The target was FlgN, a flagellar biosynthesis protein from Verrucomicrobiota.

Target sequence: MTDTLQRLIEALRDELQQYGEMLALLDQQQAQVCARVADELLASVTMLQEQGTVMQGARRQREECRAAAAREVGLDAEAPFKELIPRLPSSLRPLLQALVDENNDLLRRVQQRARQNHFLLNRSVELMQNVIGSLVPQARPLTYGHAGTMASPALPSRVLYDAVG

The starting design was an 89-residue minibinder: MSLEEFKKLIDKLEKKGNKLIEKIKKKNPEVAEAYKKLHDARVEQGRKHLENQPIKEFLKEVFGEEFVEAQSKVLEKGLELHMKFLKML

Predicted structure:
């Protein structure tokens, strides 16, 4: 039990760190779109994909640790933290609840930033398409001058992600 | 574009860019080196995009299909623009 809970706490902290890293990359991408720094913007796409792989691994590890803890207290392996935490030693419940809440909050911030970047990325694609269509051997491409404003897209249906499993 | 079309684009970019770098190096090694860094980064970005295709399903689940497609389109258009510039030189 204690060893299982220690691994779960570590997995929740590791997952939180990876959400923080993803948020930082999304922040960098947003700044790169706004500053129109094309080289860094293209690199950000690759960096997000690679961070996605790390993030997926951290989530999988946390899910496995939660499942192990659930089995040790007689719950189904897929029991969510809402059912698991009341079964744990009372001295650890506040820490685990706080880590779960922090993970959910940070993931929501990550998803919100991704929504903002989606809008900005579509603008970048439109600009590049216009430049590609206007490009001639001796003429300069059209400069970016679009100032359109659009509401952020609604969250995808899958954003109702529960970090507690 | 399709993944096959994207792979062909990267292959063409690599070939044309490497030939251009050799031509520029004869006249101006500093410009050739600066361009080589940009060119190699573009090719690497394309190659990694092909390698990273499997993570797209996870990213779609977390962020939605439209976000993931916008990311892919940015990279695709960036590489298309790079090819257009190579053809002008």
């Amino acid at each position: 039990m204690t060893d299982t809970l220690q691994r779960l706490i570590e997995a929740l902290r590791d997952e939180l760190q990876q959400y923080g890293e993803m948020l930082a990359l999304l922040d960098q991408q947003q700044a790169q779109v706004c500053a129109r720094v094309a080289d860094e913007l293209l690199a950000s796409v690759t960096m997000l994909q690679e961070q996605g792989t790390v993030m997926q691994g951290a989530r999988r590890q946390r899910e496995e640790c939660r499942a192990a803890a659930a089995r040790e207290v007689g719950l189904d392996a897929e029991a969510p933290f809402k059912e698991l935490i009341p079964r744990l030693p009372s001295s650890l419940r506040p820490l685990l609840q706080a880590l779960v809440d922090e993970n959910n909050d940070l993931l929501r911030r990550v998803q919100q930033r991704a929504r903002q970047n989606h809008f900005l990325l579509n603008r970048s694609v439109e600009l590049m398409q216009n430049v590609i269509g206007s490009l001639v051997p001796q003429a300069r491409p059209l400069t970016y001058g679009h100032a359109g404003t659009m509401a952020s897209p609604a969250l995808p249906s899958r954003v109702l992600y529960d970090a507690v499993g | 574009m399709s993944l096959e079309e994207f792979k062909k684009l990267i292959d063409k970019l690599e070939k044309k860019g490497n030939k251009l770098i050799e031509k520029i190096k004869k006249k101006n090694p500093e410009v050739a080196e600066a361009y080589k860094k940009l060119h190699d980064a573009r090719v690497e970005q394309g190659r990694k995009h092909l390698e990273n295709q499997p993570i797209k399903e996870f990213l779609k689940e977390v962020f939605g299909e439209e976000f993931v497609e916008a990311q892919s389109k940015v990279l695709e258009k960036g590489l298309e623009l790079h090819m257009k510039f190579l053809k002008m030189l």

The site lay mostly on the target's helices, where nonpolar residues such as L42, M55, L121 and M128 were mixed with polar ones such as Q29, Q49 and R59. The binder met this surface with its second and third helices. All structures and binding effects described here were predicted by a model, and none is an experimental result. Each round applied substitutions to the reference, meaning the best design so far.

## Round 1: V62N

With V62N, in binder helix 2, computed binding went up. Valine had made only a backbone hydrogen bond to target Q111. Asparagine kept it and added a hydrogen bond to target R59. An amide oxygen can accept a bond from arginine, as valine's side chain cannot, which probably explained the gain. This design became the reference.

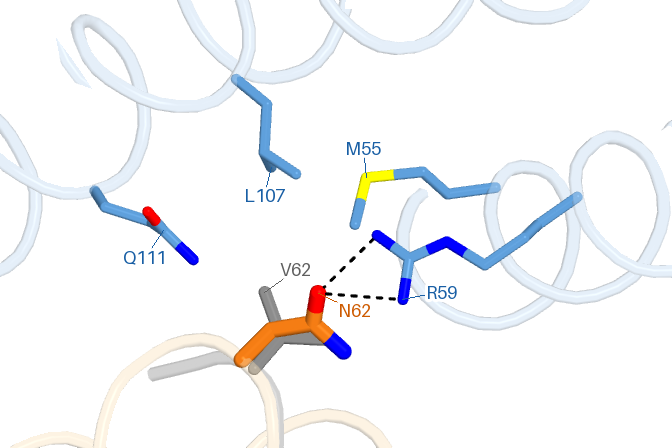
V62N beside target M55, R59 and Q111, with the old side chain gray, the new one orange and target residues blue. These views use one predicted model apiece and draw its polar contacts as dashes; the text goes by what most predictions agree on, which may be fewer bonds.

## Round 2: Q71Y+M88K

Q71Y+M88K, both in helix 3, brought a large predicted loss. Binder Q71 had hydrogen-bonded to target Q29 and touched L121, whereas tyrosine lay against target V45 and Q49. Binder N52 and L59 lost contacts with that same Q49, suggesting that the ring crowded them. Lysine at 88 touched target L135, as methionine had. The effects could not be separated, and neither substitution was kept.

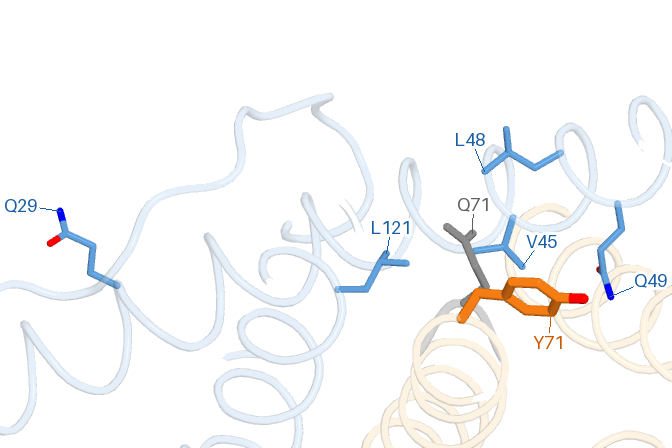
Q71Y with target Q29, V45, Q49 and L121.

## Round 3: Q45N+Q71N

Q45N+Q71N produced a predicted gain. In helix 2, Q45 had simply rested on target L42, while N45 hydrogen-bonded to that residue's backbone and to target T46. In helix 3, N71 preserved the bond to target Q29 and touched V45 instead of L121. The shorter amides may have fitted their polar partners better, though neither could be credited alone. Both joined N62 in the reference.

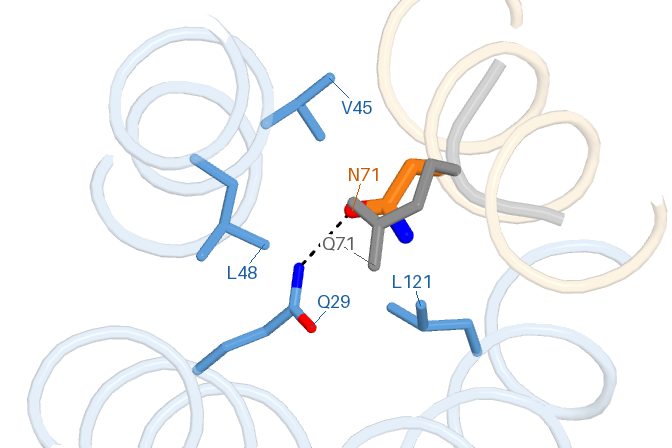
Q71N among target Q29, V45 and L121.

## Round 4: N45A+F67I

Computed binding went down with N45A+F67I. Alanine gave up the hydrogen bonds to target L42 and T46 and scarcely reached either. In helix 3, F67 had sat among target L26, A114, H118 and L121; isoleucine kept A114 and H118 and added R115, but lost the leucines. Missing polar bonds, poorer nonpolar packing or both could have been responsible. The reference stood.

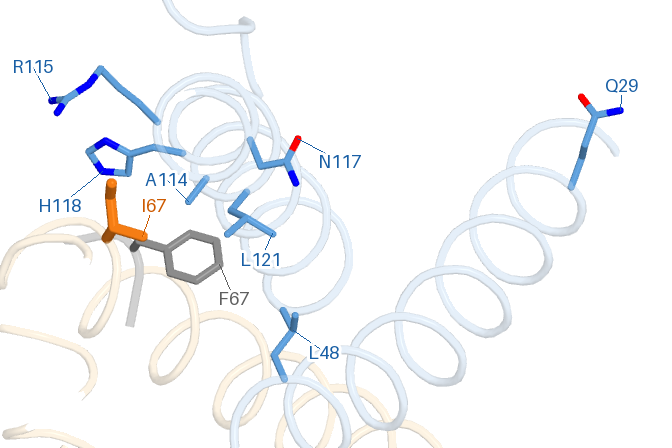
F67I near target A114, R115, H118 and L121.

## Round 5: F63W

F63W, in helix 2, led to a predicted loss and was dropped. Phenylalanine had contacted target M22, V110, Q111 and A114. Tryptophan retained M22 and V110 but exchanged the others for M55. Binder E57 and E61 also lost their links to R158 and Y161 in the target's C-terminal loop. The larger ring may have fitted this pocket only by disturbing its neighbours.

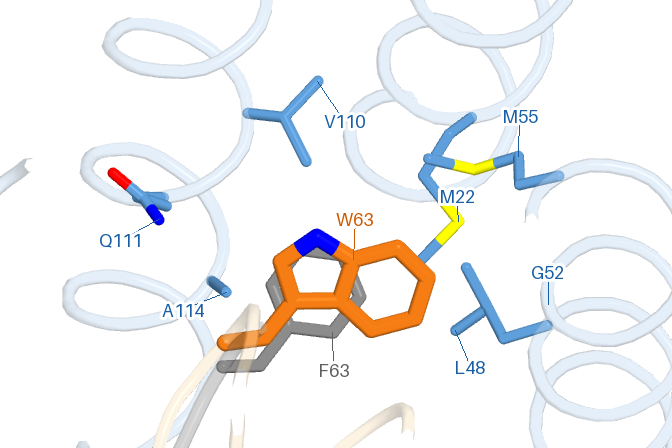
F63W with target M22, M55, V110, Q111 and A114.

## Round 6: N45D+E66D

N45D+E66D left computed binding about the same. Binder D45 touched target A43 in place of the bonds to L42 and T46; unlike asparagine, charged aspartate cannot donate a side-chain hydrogen bond. In helix 3, D66 stayed against target H118 but lacked glutamate's bond to S157. These bonds therefore seemed dispensable, at least in this combination. The reference was unchanged.

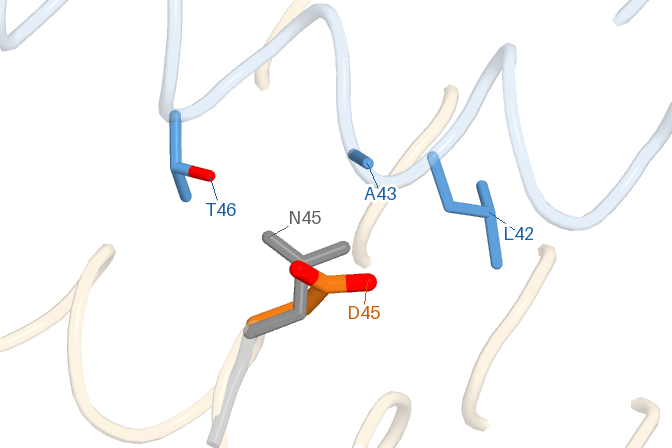
N45D beside target L42, A43 and T46.

## Round 7: V74K+K77I

Computed binding fell sharply with V74K+K77I, in helix 3. Binder V74 had occupied a nonpolar patch of target L41, L121, V125 and M128. Lysine there bonded to target S124 but lost M128. Binder K77 had stretched along target M128, Q129 and I132, whereas isoleucine only grazed V125 and Q129. The binder also shifted on the target. Burying a charge was a plausible cause, although the lost packing at 77 may have contributed. The pair was discarded.

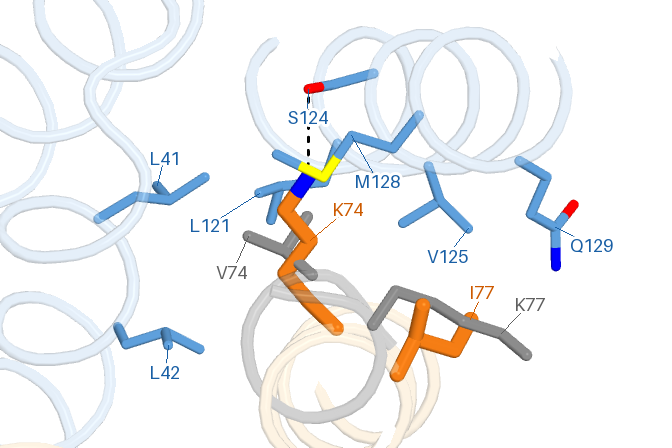
V74K+K77I with target L41, S124, V125, M128 and Q129.

## Round 8: N62V+E66Q

N62V+E66Q gave a predicted loss and was not retained. Restoring valine removed the hydrogen bond to target R59 and the contact with M55, leaving the backbone bond to Q111. Binder Q66 still touched target H118 but no longer bonded to S157. Since round 1 had isolated the advantage of asparagine over valine, position 62 was the likelier cause.

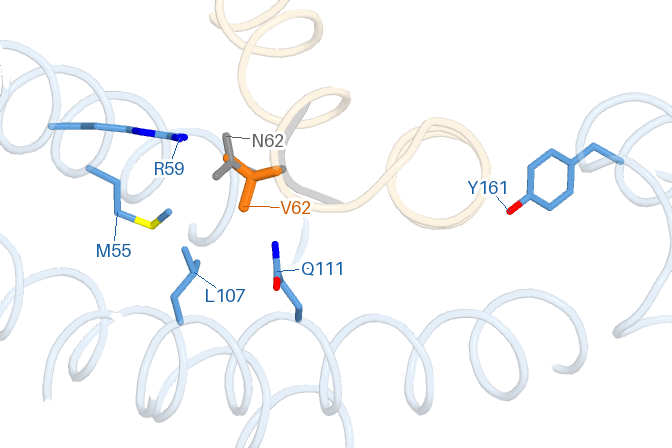
N62V near target M55, R59 and Q111.

## Round 9: F67R

F67R caused a large predicted loss. Arginine hydrogen-bonded to target Q29, N117 and the backbone of A114, but abandoned the ring's packing against L26 and L121. The new bonds apparently could not repay the lost nonpolar contact and the cost of drawing a charged group out of water. The reference kept F67.

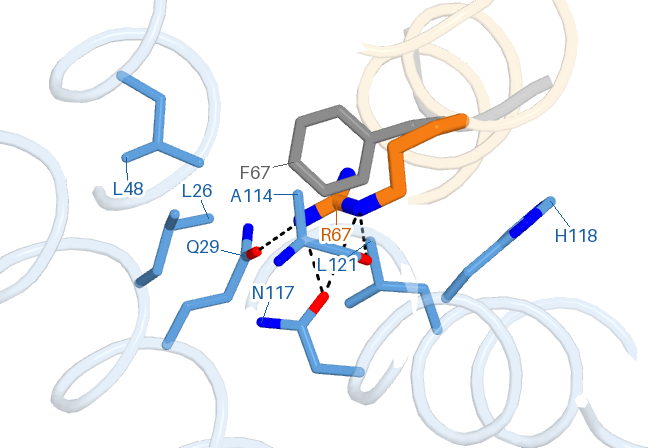
F67R among target L26, Q29, A114, N117 and L121.

## Round 10: E61D+F67R

With E61D+F67R, computed binding went down. In helix 2, D61 kept the backbone bond to target Y161 and added a salt bridge to R158. Binder R67 again traded the target's leucines for polar partners. The loss was smaller than with F67R alone, so D61 may have compensated in part, but neither substitution was carried forward.

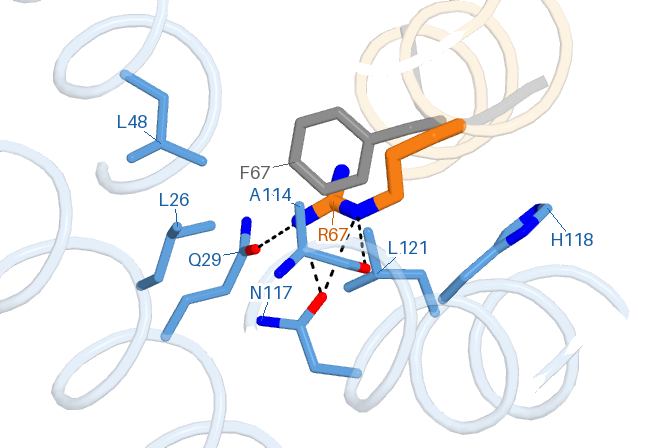
F67R with target L26, Q29, N117, H118 and L121.

## Round 11: E57F+N62D

A predicted loss followed E57F+N62D, in helix 2. Binder E57 had formed a salt bridge with target R158, while phenylalanine found no lasting partner. Binder D62 turned the hydrogen bond with target R59 into a salt bridge but lost M55. Farther away, binder K48 lost its bridge to target E50. The new charge pair seemed insufficient to offset these changes, and the reference held.

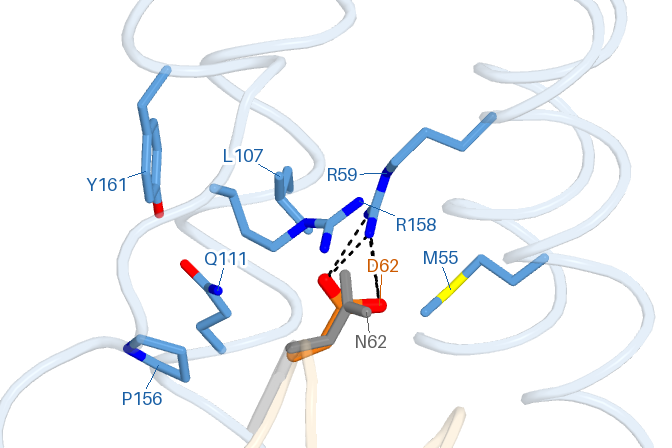
N62D beside target M55, R59, Q111 and R158.

## Round 12: V74F+K77Q

V74F+K77Q made little difference to computed binding. Phenylalanine kept all of valine's partners and also reached target L42 and S124. Glutamine at 77 retained target Q129 but let go of M128 and I132. The patch around binder position 74 thus appeared to accept a larger nonpolar group, though opposing effects may have cancelled. The pair was not adopted.

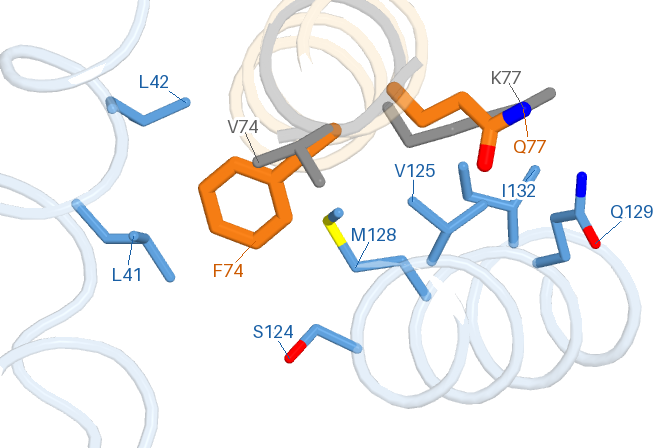
V74F+K77Q with target L41, L42, M128, Q129 and I132.

## Round 13: E61D

On its own, E61D left computed binding essentially level. Aspartate again added a salt bridge to target R158 while preserving the backbone bond to Y161. A charge pair on a loop may be worth little when water competes for both partners, and binder E57 already engaged this arginine. The reference retained E61.

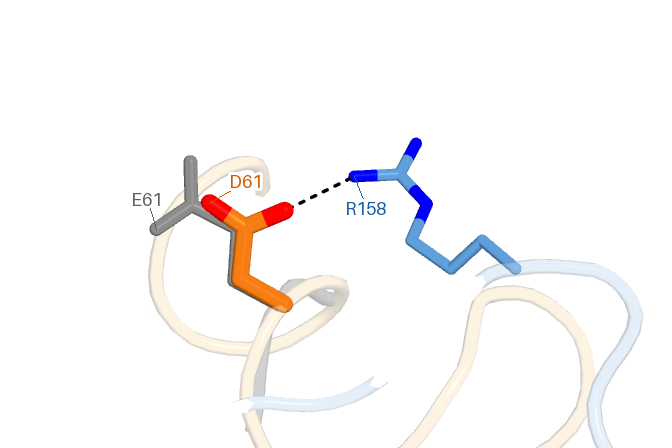
E61D beside target R158.

## Round 14: H49I

H49I, in helix 2, sent computed binding steeply down. The binder's histidine had hydrogen-bonded to target Q49; isoleucine, unable to do so, leaned on target T46. Binder F58 lost contact with target G52, and the loop links of binder E57 and E61 disappeared. The histidine's bond may have helped position the whole helix, and H49 stayed.

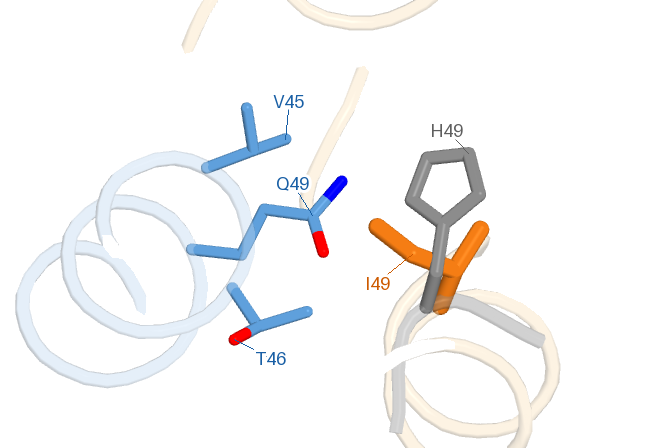
H49I near target V45, T46 and Q49.

## Round 15: F58L+E61K

F58L+E61K, also in helix 2, resulted in a large predicted loss. Binder F58 had covered target G52, M55, Q56 and R59, of which leucine reached only Q56. Binder K61 lost the backbone bond to target Y161 and had no stable contact. A flat ring probably suited the space over glycine, and lysine may have been repelled by target R158, but their shares were unresolved. Neither was kept.

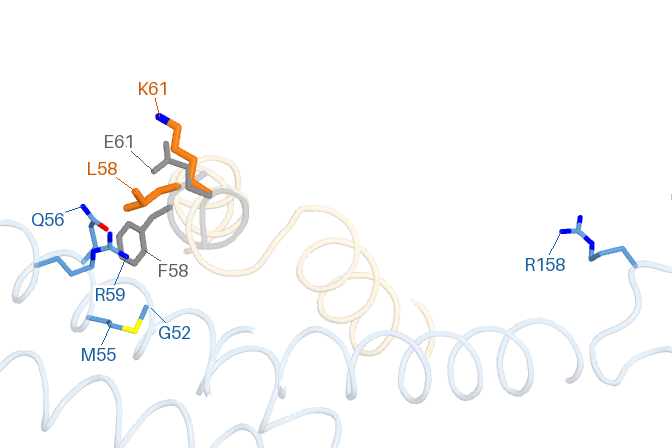
F58L+E61K with target G52, M55, Q56, R59 and R158.

## Round 16: N71Y

N71Y lowered computed binding and was set aside. As in round 2, tyrosine gave up the bond to target Q29 and lay against V45 and Q49, while binder L59 lost its contact with Q49. Tested alone here, it supported the inference that this position suited a compact amide better than a bulky ring.

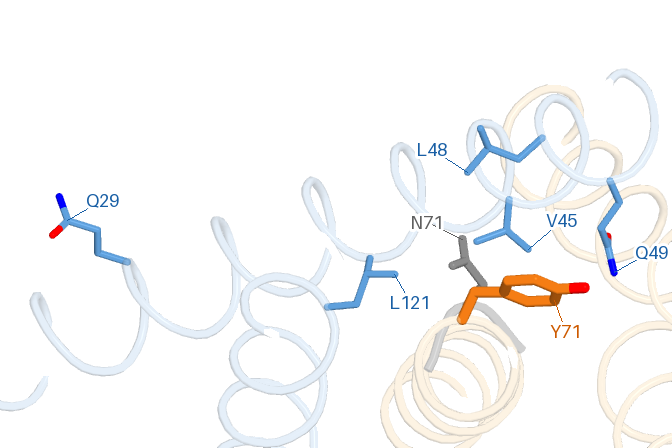
N71Y among target Q29, V45 and Q49.

## The resulting design

The best design was the reference from round 3, carrying Q45N+N62's parent substitution V62N together with Q71N. It showed a large predicted gain over the start, and its interface was modelled with confidence.

Final sequence: MSLEEFKKLIDKLEKKGNKLIEKIKKKNPEVAEAYKKLHDARVENGRKHLENQPIKEFLKENFGEEFVEANSKVLEKGLELHMKFLKML

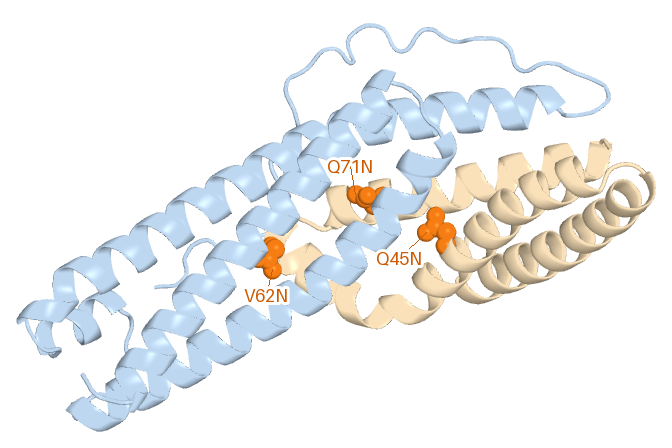
The whole final complex, with the target pale blue, the binder pale orange and side chains that differ from the start as orange spheres.

## What this target wanted

The predictions favored a nonpolar core with compact polar groups beside it. Phenylalanine did best at binder positions 58, 63 and 67, facing target M55, M22 and L26 respectively. Tryptophan at 63 and arginine at 67 each lowered computed binding, while smaller side chains at 58 and 67 appeared only in losing pairs. Binder position 74 accommodated valine or, alongside K77Q, phenylalanine.

Among polar positions, the predictions favored histidine at binder 49 for target Q49, asparagine at 62 for target R59, and a small amide at 71 for target Q29. Binder positions 45, 61 and 66 were more forgiving, tolerating aspartate. The changes to avoid were positive charge in the nonpolar patches, extra bulk at 63 or 71, and nonpolar replacements at 49 or 62. Added hydrogen bonds or salt bridges brought no predicted gain when core packing was lost with them.